# Designing a nanobody against gamma-glutamylcyclotransferase

Target, gamma-glutamylcyclotransferase from Ectothiorhodospiraceae: MTHATDELMLYFAYGSNMSSARLRARVAGAYPVGIGLLVGYRLAFHVLSRKDGSAKCDAYYTGREADAVYGVLFSLPASELAVLDRYEGHPHLYERGVVEVLRPDGAQWEAQTYIGRQAVAGLRPLDWYREHVLRGAREHELPEAYVAQLAAVAADRDTDAERRARELAIYAPA

Starting nanobody, numbered sequentially: DVQLQASGGGSVQAGGSLRLSCVASQNLSNLNFVGWYRQVPGSQRERVALIRDEFVLYAGSVEGRFTISRDNAKNSIYLQMNNLKPEDSAVYYCRAASSNDYWGQGTQVTVSS

This is the structural model for those sequences.
């Protein structure tokens, strides 16, 4: 019998954690497996971060078959899930659960994901947060129209220059 | 408003093939979700196949036998149905969606043993 801490599990990222550099800085054992589609959900920037007062991504359940959120499946050791929970503010900011993710070949895979607990109207993401989402989307070659939609999301320039530099440092050349 | 016109149904013996067509009245490329559904009298409409960009989903009962495709230049959605079985008999409906749902009128497929 294998222990849960020894097993690889699947995690579906649809926000800033689609950036492999960002995710691996937090969860070193995470490796991308490929893209997927979460059907019945719509991408929204409406989860309030108390740290900076801005919006973070949510996959908002609509139940409509025509709605979908693109993302990236990562494998990671089950023992590292608690680390990811901490960064996601689980259970207070995001709730973790299992979803079925549609693969390009038509397979449906079960994966862990994080869903926002409350939707807050009138928020915008900070520019560096949107950049993390864009970098991840481009890295994994999400559909061009979807990437263009992400790039068009209105974002506020972060006036905290130190925070902005710190957040984006992972993309600087060595 | 988008109008969808389904055609290509008919009667065929088991093991035969049919190709369904669905023509949209407006530019199909603006509709990022398309699919085929079927219904027998007294039952709920069930999904047969859908397509979104490069993603394709088939009902298990038709996988390997049916192929959905779209041709945006012709504003058309197709369902190639091979190795047909009597249980495939139904009215087939095409669907296209974005913020709104659009359905075709249906085309009858009858498979005799």
């Amino acid at each position: 019998m294998t222990h849960a801490t020894d097993e690889l599990m699947l995690y579906f990222a649809y926000g800033s954690n689609m950036s492999s550099a960002r995710l691996r800085a937090r969860v070193a054992g995470a490796y991308p497996v490929g893209i997927g589609l979460l059907v019945g959900y719509r991408l929204a920037f409406h989860v309030l971060s108390r740290k900076d007062g801005s919006a973070k991504c949510d996959a908002y359940y609509t139940g409509r078959e025509a709605d979908a959120v693109y993302g990236v499946l990562f494998s990671l050791p089950a023992s590292e899930l608690a680390v990811l929970d901490r960064y996601e503010g689980h259970p207070h900011l995001y709730e973790r659960g299992v979803v079925e993710v549609l693969r390009p070949d038509g397979a449906q895979w079960e994966a862990q994901t994080y869903i926002g607990r409350q939707a807050v109207a009138g928020l915008r993401p900070l520019d560096w947060y949107r950049e993390h989402v864009l970098r991840g989307a481009r890295e994994h070659e999400l559909p061009e129209a979807y990437v263009a939609q992400l790039a068009a999301v209105a974002a506020d320039r972060d006036t905290d220059a130190e925070r902005r530099a710190r957040e984006l440092a992972i993309y600087a050349p060595a | 408003d988008v109008q969808l016109q389904a055609s290509g149904g008919g009667s065929v013996q088991a093991g035969g093939s049919l190709r369904l067509s669905c023509v949209a009245s407006q530019n199909l490329s603006n509709l990022n979700f398309v699919g085929w559904y079927r219904q027998v009298p007294g039952s709920q409409r069930e999904r047969v196949a859908l397509i979104r960009d490069e993603f394709v989903l088939y009902a298990g009962s038709v996988e390997g036998r049916f192929t959905i495709s779209r041709d945006n230049a012709k504003n058309s959605i197709y369902l190639q149905m091979n190795n047909l079985k009597p249980e495939d008999s139904a009215v087939y409906y095409c669907r296209a969606a974005s913020s709104n749902d659009y359905w075709g009128q249906g085309t009858q497929v009858t498979v005799s043993s």

Every structure and effect described here came from a computer prediction rather than a measurement.

## 1. Mutant D53E/F55L/S99N

In the binder's CDR2, Asp53 hydrogen-bonded to target Tyr70, while Phe55 lay against target Ile35, Gly36, Leu37, Tyr70 and Leu102 to Pro104. Ser99 in CDR3 grazed target Arg64. The triple mutant underperformed in silico and was discarded. Glu53 kept the hydrogen bond, but Leu55 reached only Leu37 and Tyr70, and binder Arg47 lost its salt bridge to target Glu65. Reduced packing was a plausible cause.

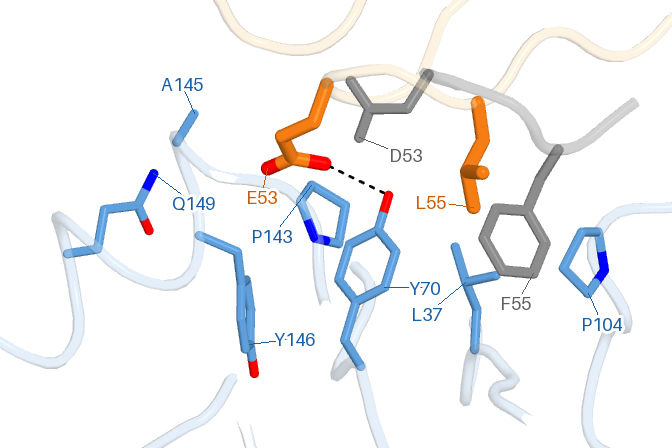
F55L and D53E near target Leu37, Tyr70, Pro104 and Pro143, with old side chains gray, new ones orange and target residues blue. Dashes in these pictures mark polar contacts in a single prediction; the description keeps to bonds found in a majority of the models.

## 2. Mutant S99D

Binder Ser99, with its marginal contact to target Arg64, was next replaced alone. The result was a predicted gain, and this mutant became the parent sequence. Asp99 formed a salt bridge with target Arg42, so a better polar match to this basic patch may have helped.

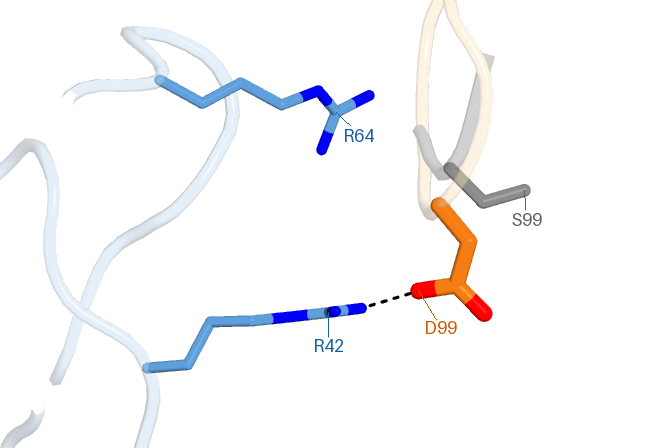
S99D beside target Arg42 and Arg64.

## 3. Mutant D99Q

Neutral glutamine replaced the binder aspartate that paired with target Arg42. The prediction was essentially unchanged, and Asp99 stayed. Gln99 only brushed target Arg42 and Arg64, which suggested that the salt bridge was dispensable and could not fully explain the preceding gain.

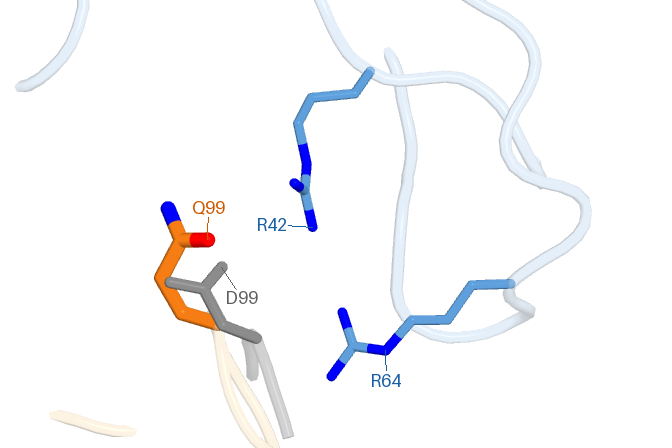
D99Q beside target Arg42 and Arg64.

## 4. Mutant V34M/R52Y

Binder Val34 in CDR1 had no stable target contact. Arg52 in CDR2 touched target Leu37 and Ala68 and hydrogen-bonded to the backbone of Glu65 and Ala66. The mutant came out ahead in the prediction, and both replacements entered the parent sequence.

Tyr52 kept the bond to Glu65 and packed against target Leu37, Val39, Glu65, Ala66, Ala68 and Leu102. An aromatic ring probably suited this largely nonpolar surface better than a charged group. Met34 made no lasting contact, though an indirect contribution could not be excluded.

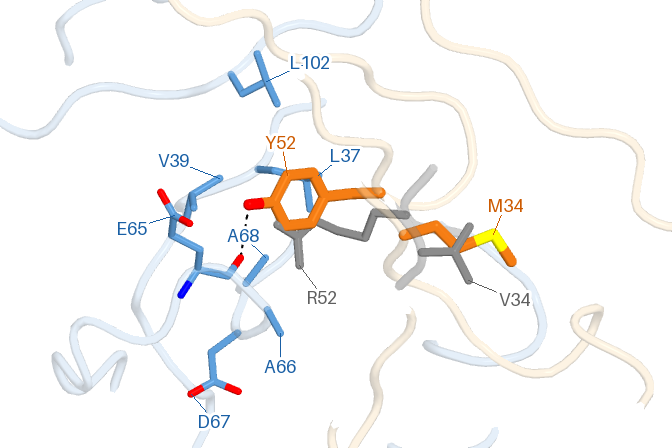
R52Y and V34M, with target Leu37, Val39, Glu65, Ala68 and Leu102.

## 5. Mutant N32M/F33L/E54G

In the binder's CDR1, Asn32 lacked a steady partner and Phe33 rested on target Glu65 and Ala66. Glu54 in CDR2 skimmed target Pro104. By the model, this mutant was more likely to bind, and it became the parent sequence.

Met32 packed against target Ala66 and Tyr70, and Leu33 preserved its predecessor's contacts. Binder Val56 gained a backbone-to-backbone hydrogen bond with Pro104, while binder Asp53 exchanged its earlier bond to Tyr70 for one involving backbone. Added packing and the flexibility of Gly54 may both have contributed, but their effects were not separated.

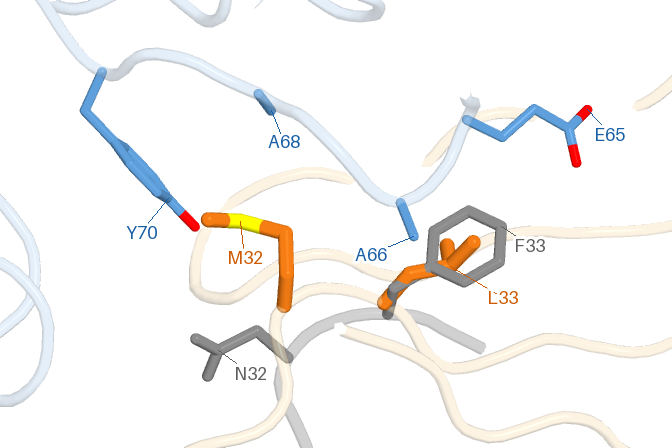
F33L and N32M near target Glu65, Ala66, Ala68 and Tyr70.

## 6. Mutant Y52L/F55I/D99S

Binder Tyr52 and Phe55 covered the target strands around Leu37 and Leu102, and Asp99 paired with target Arg42. Replacing all three brought a large predicted loss, and the mutant was rejected. The model could not place it reliably on the target. Removing both rings may have left too little packing surface.

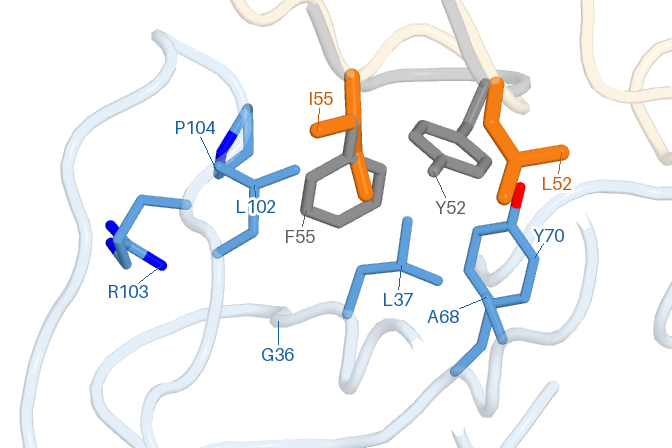
F55I and Y52L overlaid on the parent pose, near target Leu37, Ala68, Tyr70 and Leu102.

## 7. Mutant S29L

Ser29 in the binder's CDR1 lightly touched Ala145 on a target helix. With leucine there, the mutant drew level in silico and was not adopted. Leu29 found no consistent partner, so its hydrophobic side chain apparently had nothing to bury against.

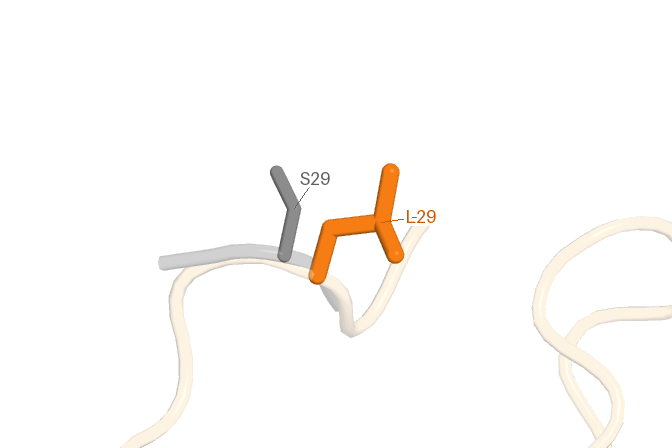
S29L, with no target residue near enough to be drawn.

## 8. Mutant S29A/L57P

Binder Ser29 bordered target Ala145, and Leu57 in CDR2 leaned on target Leu102. The double mutant came out behind in the prediction and was dropped. Pro57 still touched Leu102, but binder Tyr52 no longer did, and the bond from binder Val56 to target Pro104 disappeared. Proline's constrained backbone may have distorted CDR2; Ala29 made no steady contact.

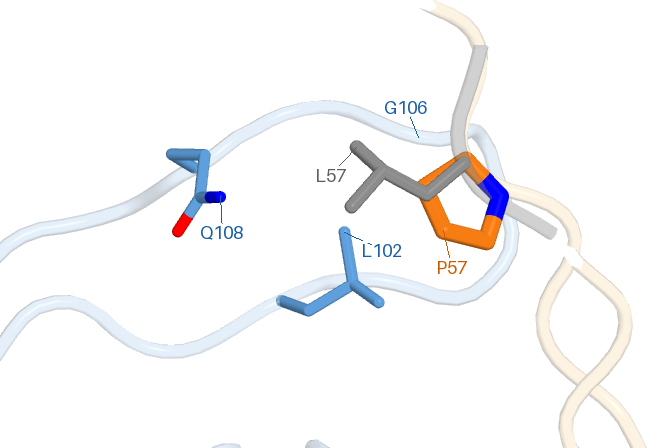
L57P near target Leu102, Gly106 and Gln108.

## 9. Mutant Y52F/D53S

Besides packing, binder Tyr52 hydrogen-bonded to the backbone of target Glu65. Binder Asp53 touched target Pro143 and shared a backbone hydrogen bond with Tyr70. Neither a gain nor a loss was predicted, so the parent sequence stood.

Phe52 kept the ring's packing without the hydrogen bond, and Ser53 retained both contacts. Binder Leu31 took over from Met32 against Tyr70. The ring at 52 therefore seemed more important than its hydroxyl, and the charge at 53 seemed unnecessary.

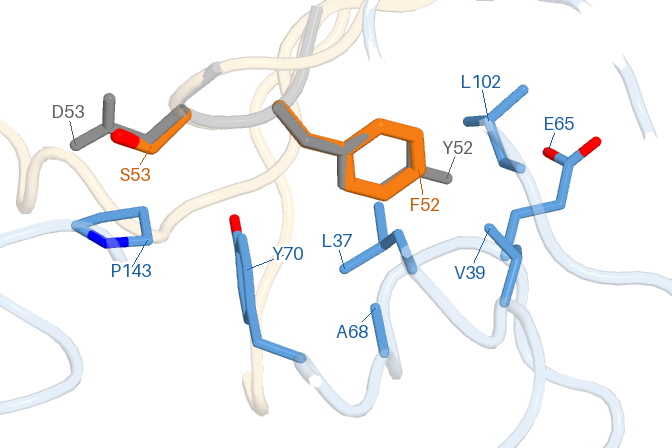
Y52F and D53S near target Leu37, Val39, Glu65, Tyr70 and Pro143.

## 10. Mutant L57P/R95S/S98I

Binder Leu57 contacted target Leu102. In CDR3, Arg95 formed a salt bridge with target Glu65, and Ser98 shared a backbone hydrogen bond with target Arg64. This mutant was far less likely to bind, by the model, and was set aside. Both polar links vanished, although binder Asp101 gained a salt bridge to Arg64. Losing a partner for Glu65 plausibly compounded any strain from Pro57.

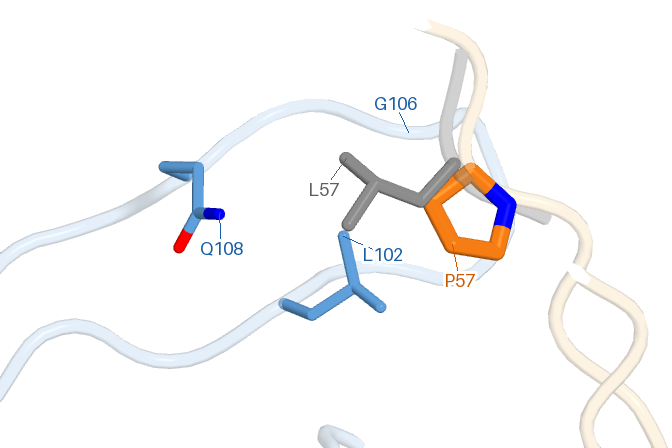
L57P beside target Leu102, Gly106 and Gln108.

## 11. Mutant M32E/F55W

Binder Met32 lay on target Ala66 and Tyr70, and Phe55 filled the patch between target Ile35 and Pro104. The mutant underperformed badly in silico and was not kept. Trp55 touched the same residues as phenylalanine, but Glu32 made no stable contact and binder Asp53 lost its hold on Tyr70 and Pro143. The larger ring may have displaced its neighbors, or Glu32 may have been repelled by target Glu65.

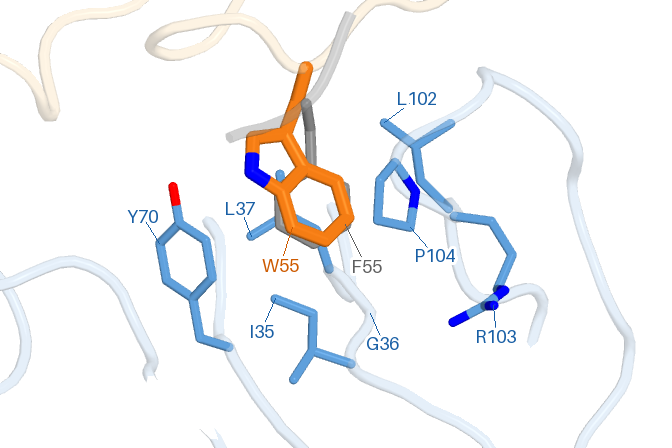
F55W against target Ile35, Gly36, Leu37, Tyr70 and Leu102 to Pro104.

## 12. Mutant M32N/L33V/D99S

Binder Met32 and Leu33 together covered target Glu65, Ala66 and Tyr70, while Asp99 bridged to target Arg42. The prediction hardly moved, leaving the parent sequence in place. Asn32 hydrogen-bonded to the backbone of Ala66, Val33 still touched that residue, and Ser99 grazed target Arg64. Binder Leu50 and Tyr52 gained packing on Glu65, perhaps offsetting the lost contacts.

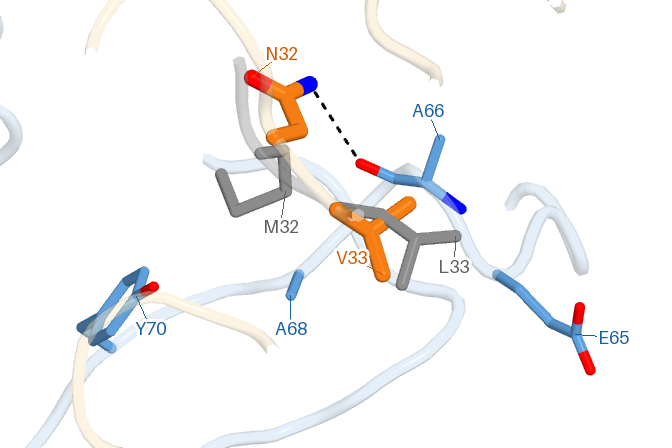
M32N and L33V near target Glu65, Ala66, Ala68 and Tyr70.

## 13. Mutant F55L

Binder Phe55, which spanned the target strands bearing Leu37, Tyr70 and Leu102, was the only residue replaced. A large predicted loss followed, and phenylalanine was retained. Leu55 still reached target Leu37, Tyr70 and Pro104, but missed Ile35, Gly36, Leu102 and Arg103. A new backbone hydrogen bond to Tyr70 did not compensate. Hydrophobicity alone was evidently insufficient; the site appeared to need the ring's broad, flat shape.

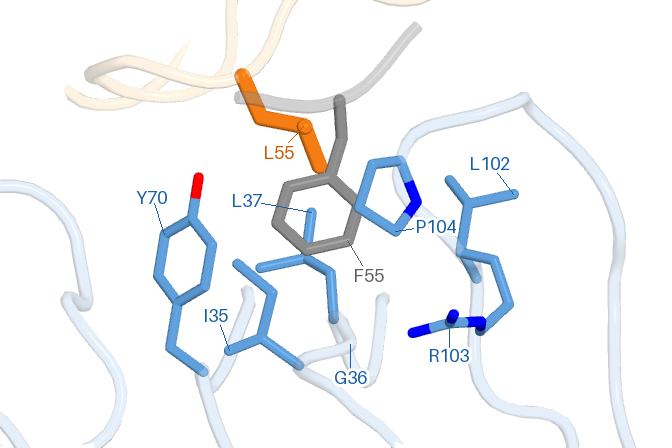
F55L against target Ile35, Gly36, Leu37, Tyr70 and Leu102 to Pro104.

## 14. Mutant N30Y/F55H/D99M

Asn30 in the binder's CDR1 had no regular partner, whereas Phe55 occupied the patch around target Leu37 and Asp99 paired with target Arg42. The mutant fell far behind in the prediction and was discarded. No dependable binding mode emerged, so its contacts could not be assessed. Histidine's smaller, more polar ring was a likely contributor.

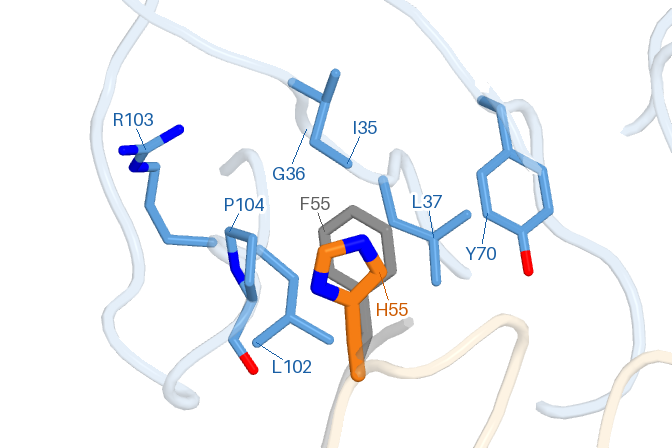
F55H overlaid on the parent pose, near target Leu37, Tyr70, Leu102 and Pro104.

## 15. Mutant D99N

Binder Asp99, the partner of target Arg42, was replaced by its uncharged amide counterpart. The two sequences performed alike in silico, and the parent was kept. Asn99 hydrogen-bonded to Arg42, again suggesting that this position did not require a charge.

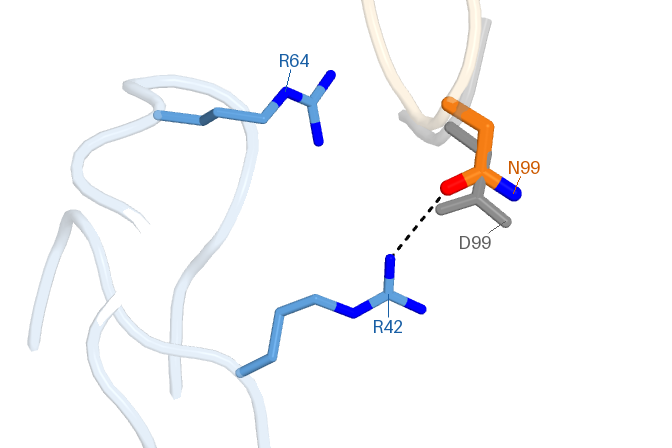
D99N beside target Arg42 and Arg64.

## 16. Mutant Y52I/D53F

Binder Tyr52 packed on target Leu37, Val39, Ala68 and Leu102, while Asp53 contacted target Tyr70 and Pro143. The model rated the mutant much less likely to bind, and it was rejected. Ile52 touched only Val39. Phe53 spread over target Leu37, Ala66 to Ala68 and Tyr70, but the bond between binder Val56 and target Pro104 was lost. A ring at 53 apparently could not stand in for one at 52.

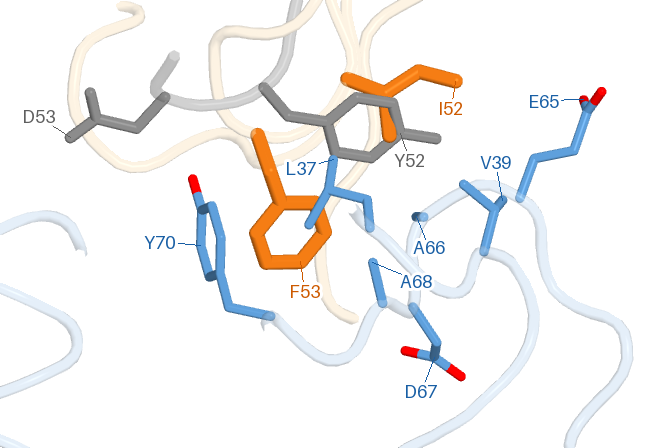
Y52I and D53F near target Leu37, Val39, Ala66, Ala68 and Tyr70.

## 17. Mutant D53E/F55I

Binder Asp53 and Phe55 both contacted target Tyr70, with the ring extending to Ile35 and Pro104. This pair of replacements gave a severe predicted loss and was not carried forward. The mutant's position on the target was too uncertain to interpret. As with leucine, an aliphatic residue at 55 probably covered too little, although Glu53 may also have contributed.

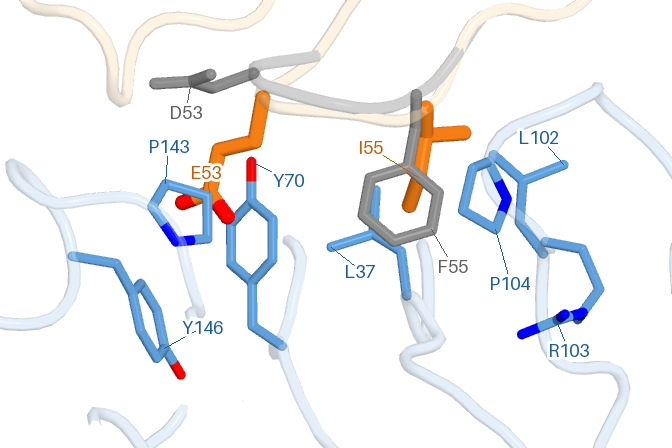
F55I and D53E overlaid on the parent pose, near target Leu37, Tyr70, Pro104 and Pro143.

## The final design and what the target favored

The best design was mutant 5, carrying N32M, F33L, V34M, R52Y, E54G and S99D. It far outperformed the starting nanobody in silico, and its interface was predicted with confidence.

Final sequence: DVQLQASGGGSVQAGGSLRLSCVASQNLSNLMLMGWYRQVPGSQRERVALIYDGFVLYAGSVEGRFTISRDNAKNSIYLQMNNLKPEDSAVYYCRAASDNDYWGQGTQVTVSS

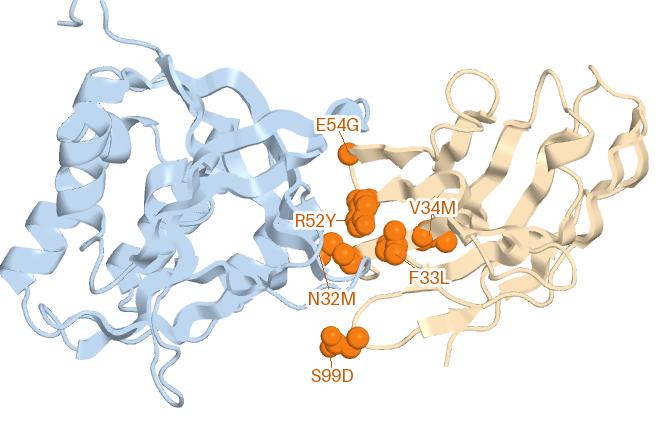
The final complex, with the target pale blue, the binder pale orange and side chains that differ from the start as orange spheres.

The predictions favored two aromatic residues in the binder's CDR2, set against the target strands around Leu37, Tyr70 and Leu102. Phe55 had the clearest support: leucine alone caused a large predicted loss, and every mutant with isoleucine, histidine or tryptophan there also fared poorly. Position 52 accepted tyrosine or phenylalanine, while aliphatic residues appeared only in mutants that fell far behind. Small polar residues suited position 53, and the best design paired Gly54 with a backbone bond from Val56 to target Pro104.

Target Glu65 was held by binder Tyr37, Arg47 and Arg95, a polar network that seemed worth preserving, though none was tested alone. Binder positions 29, 32, 33 and 99 were more permissive, with 99 accepting aspartate, asparagine or glutamine. The predictions argued against proline at 57 and, less clearly, an acid at 32, but above all against giving up the CDR2 rings.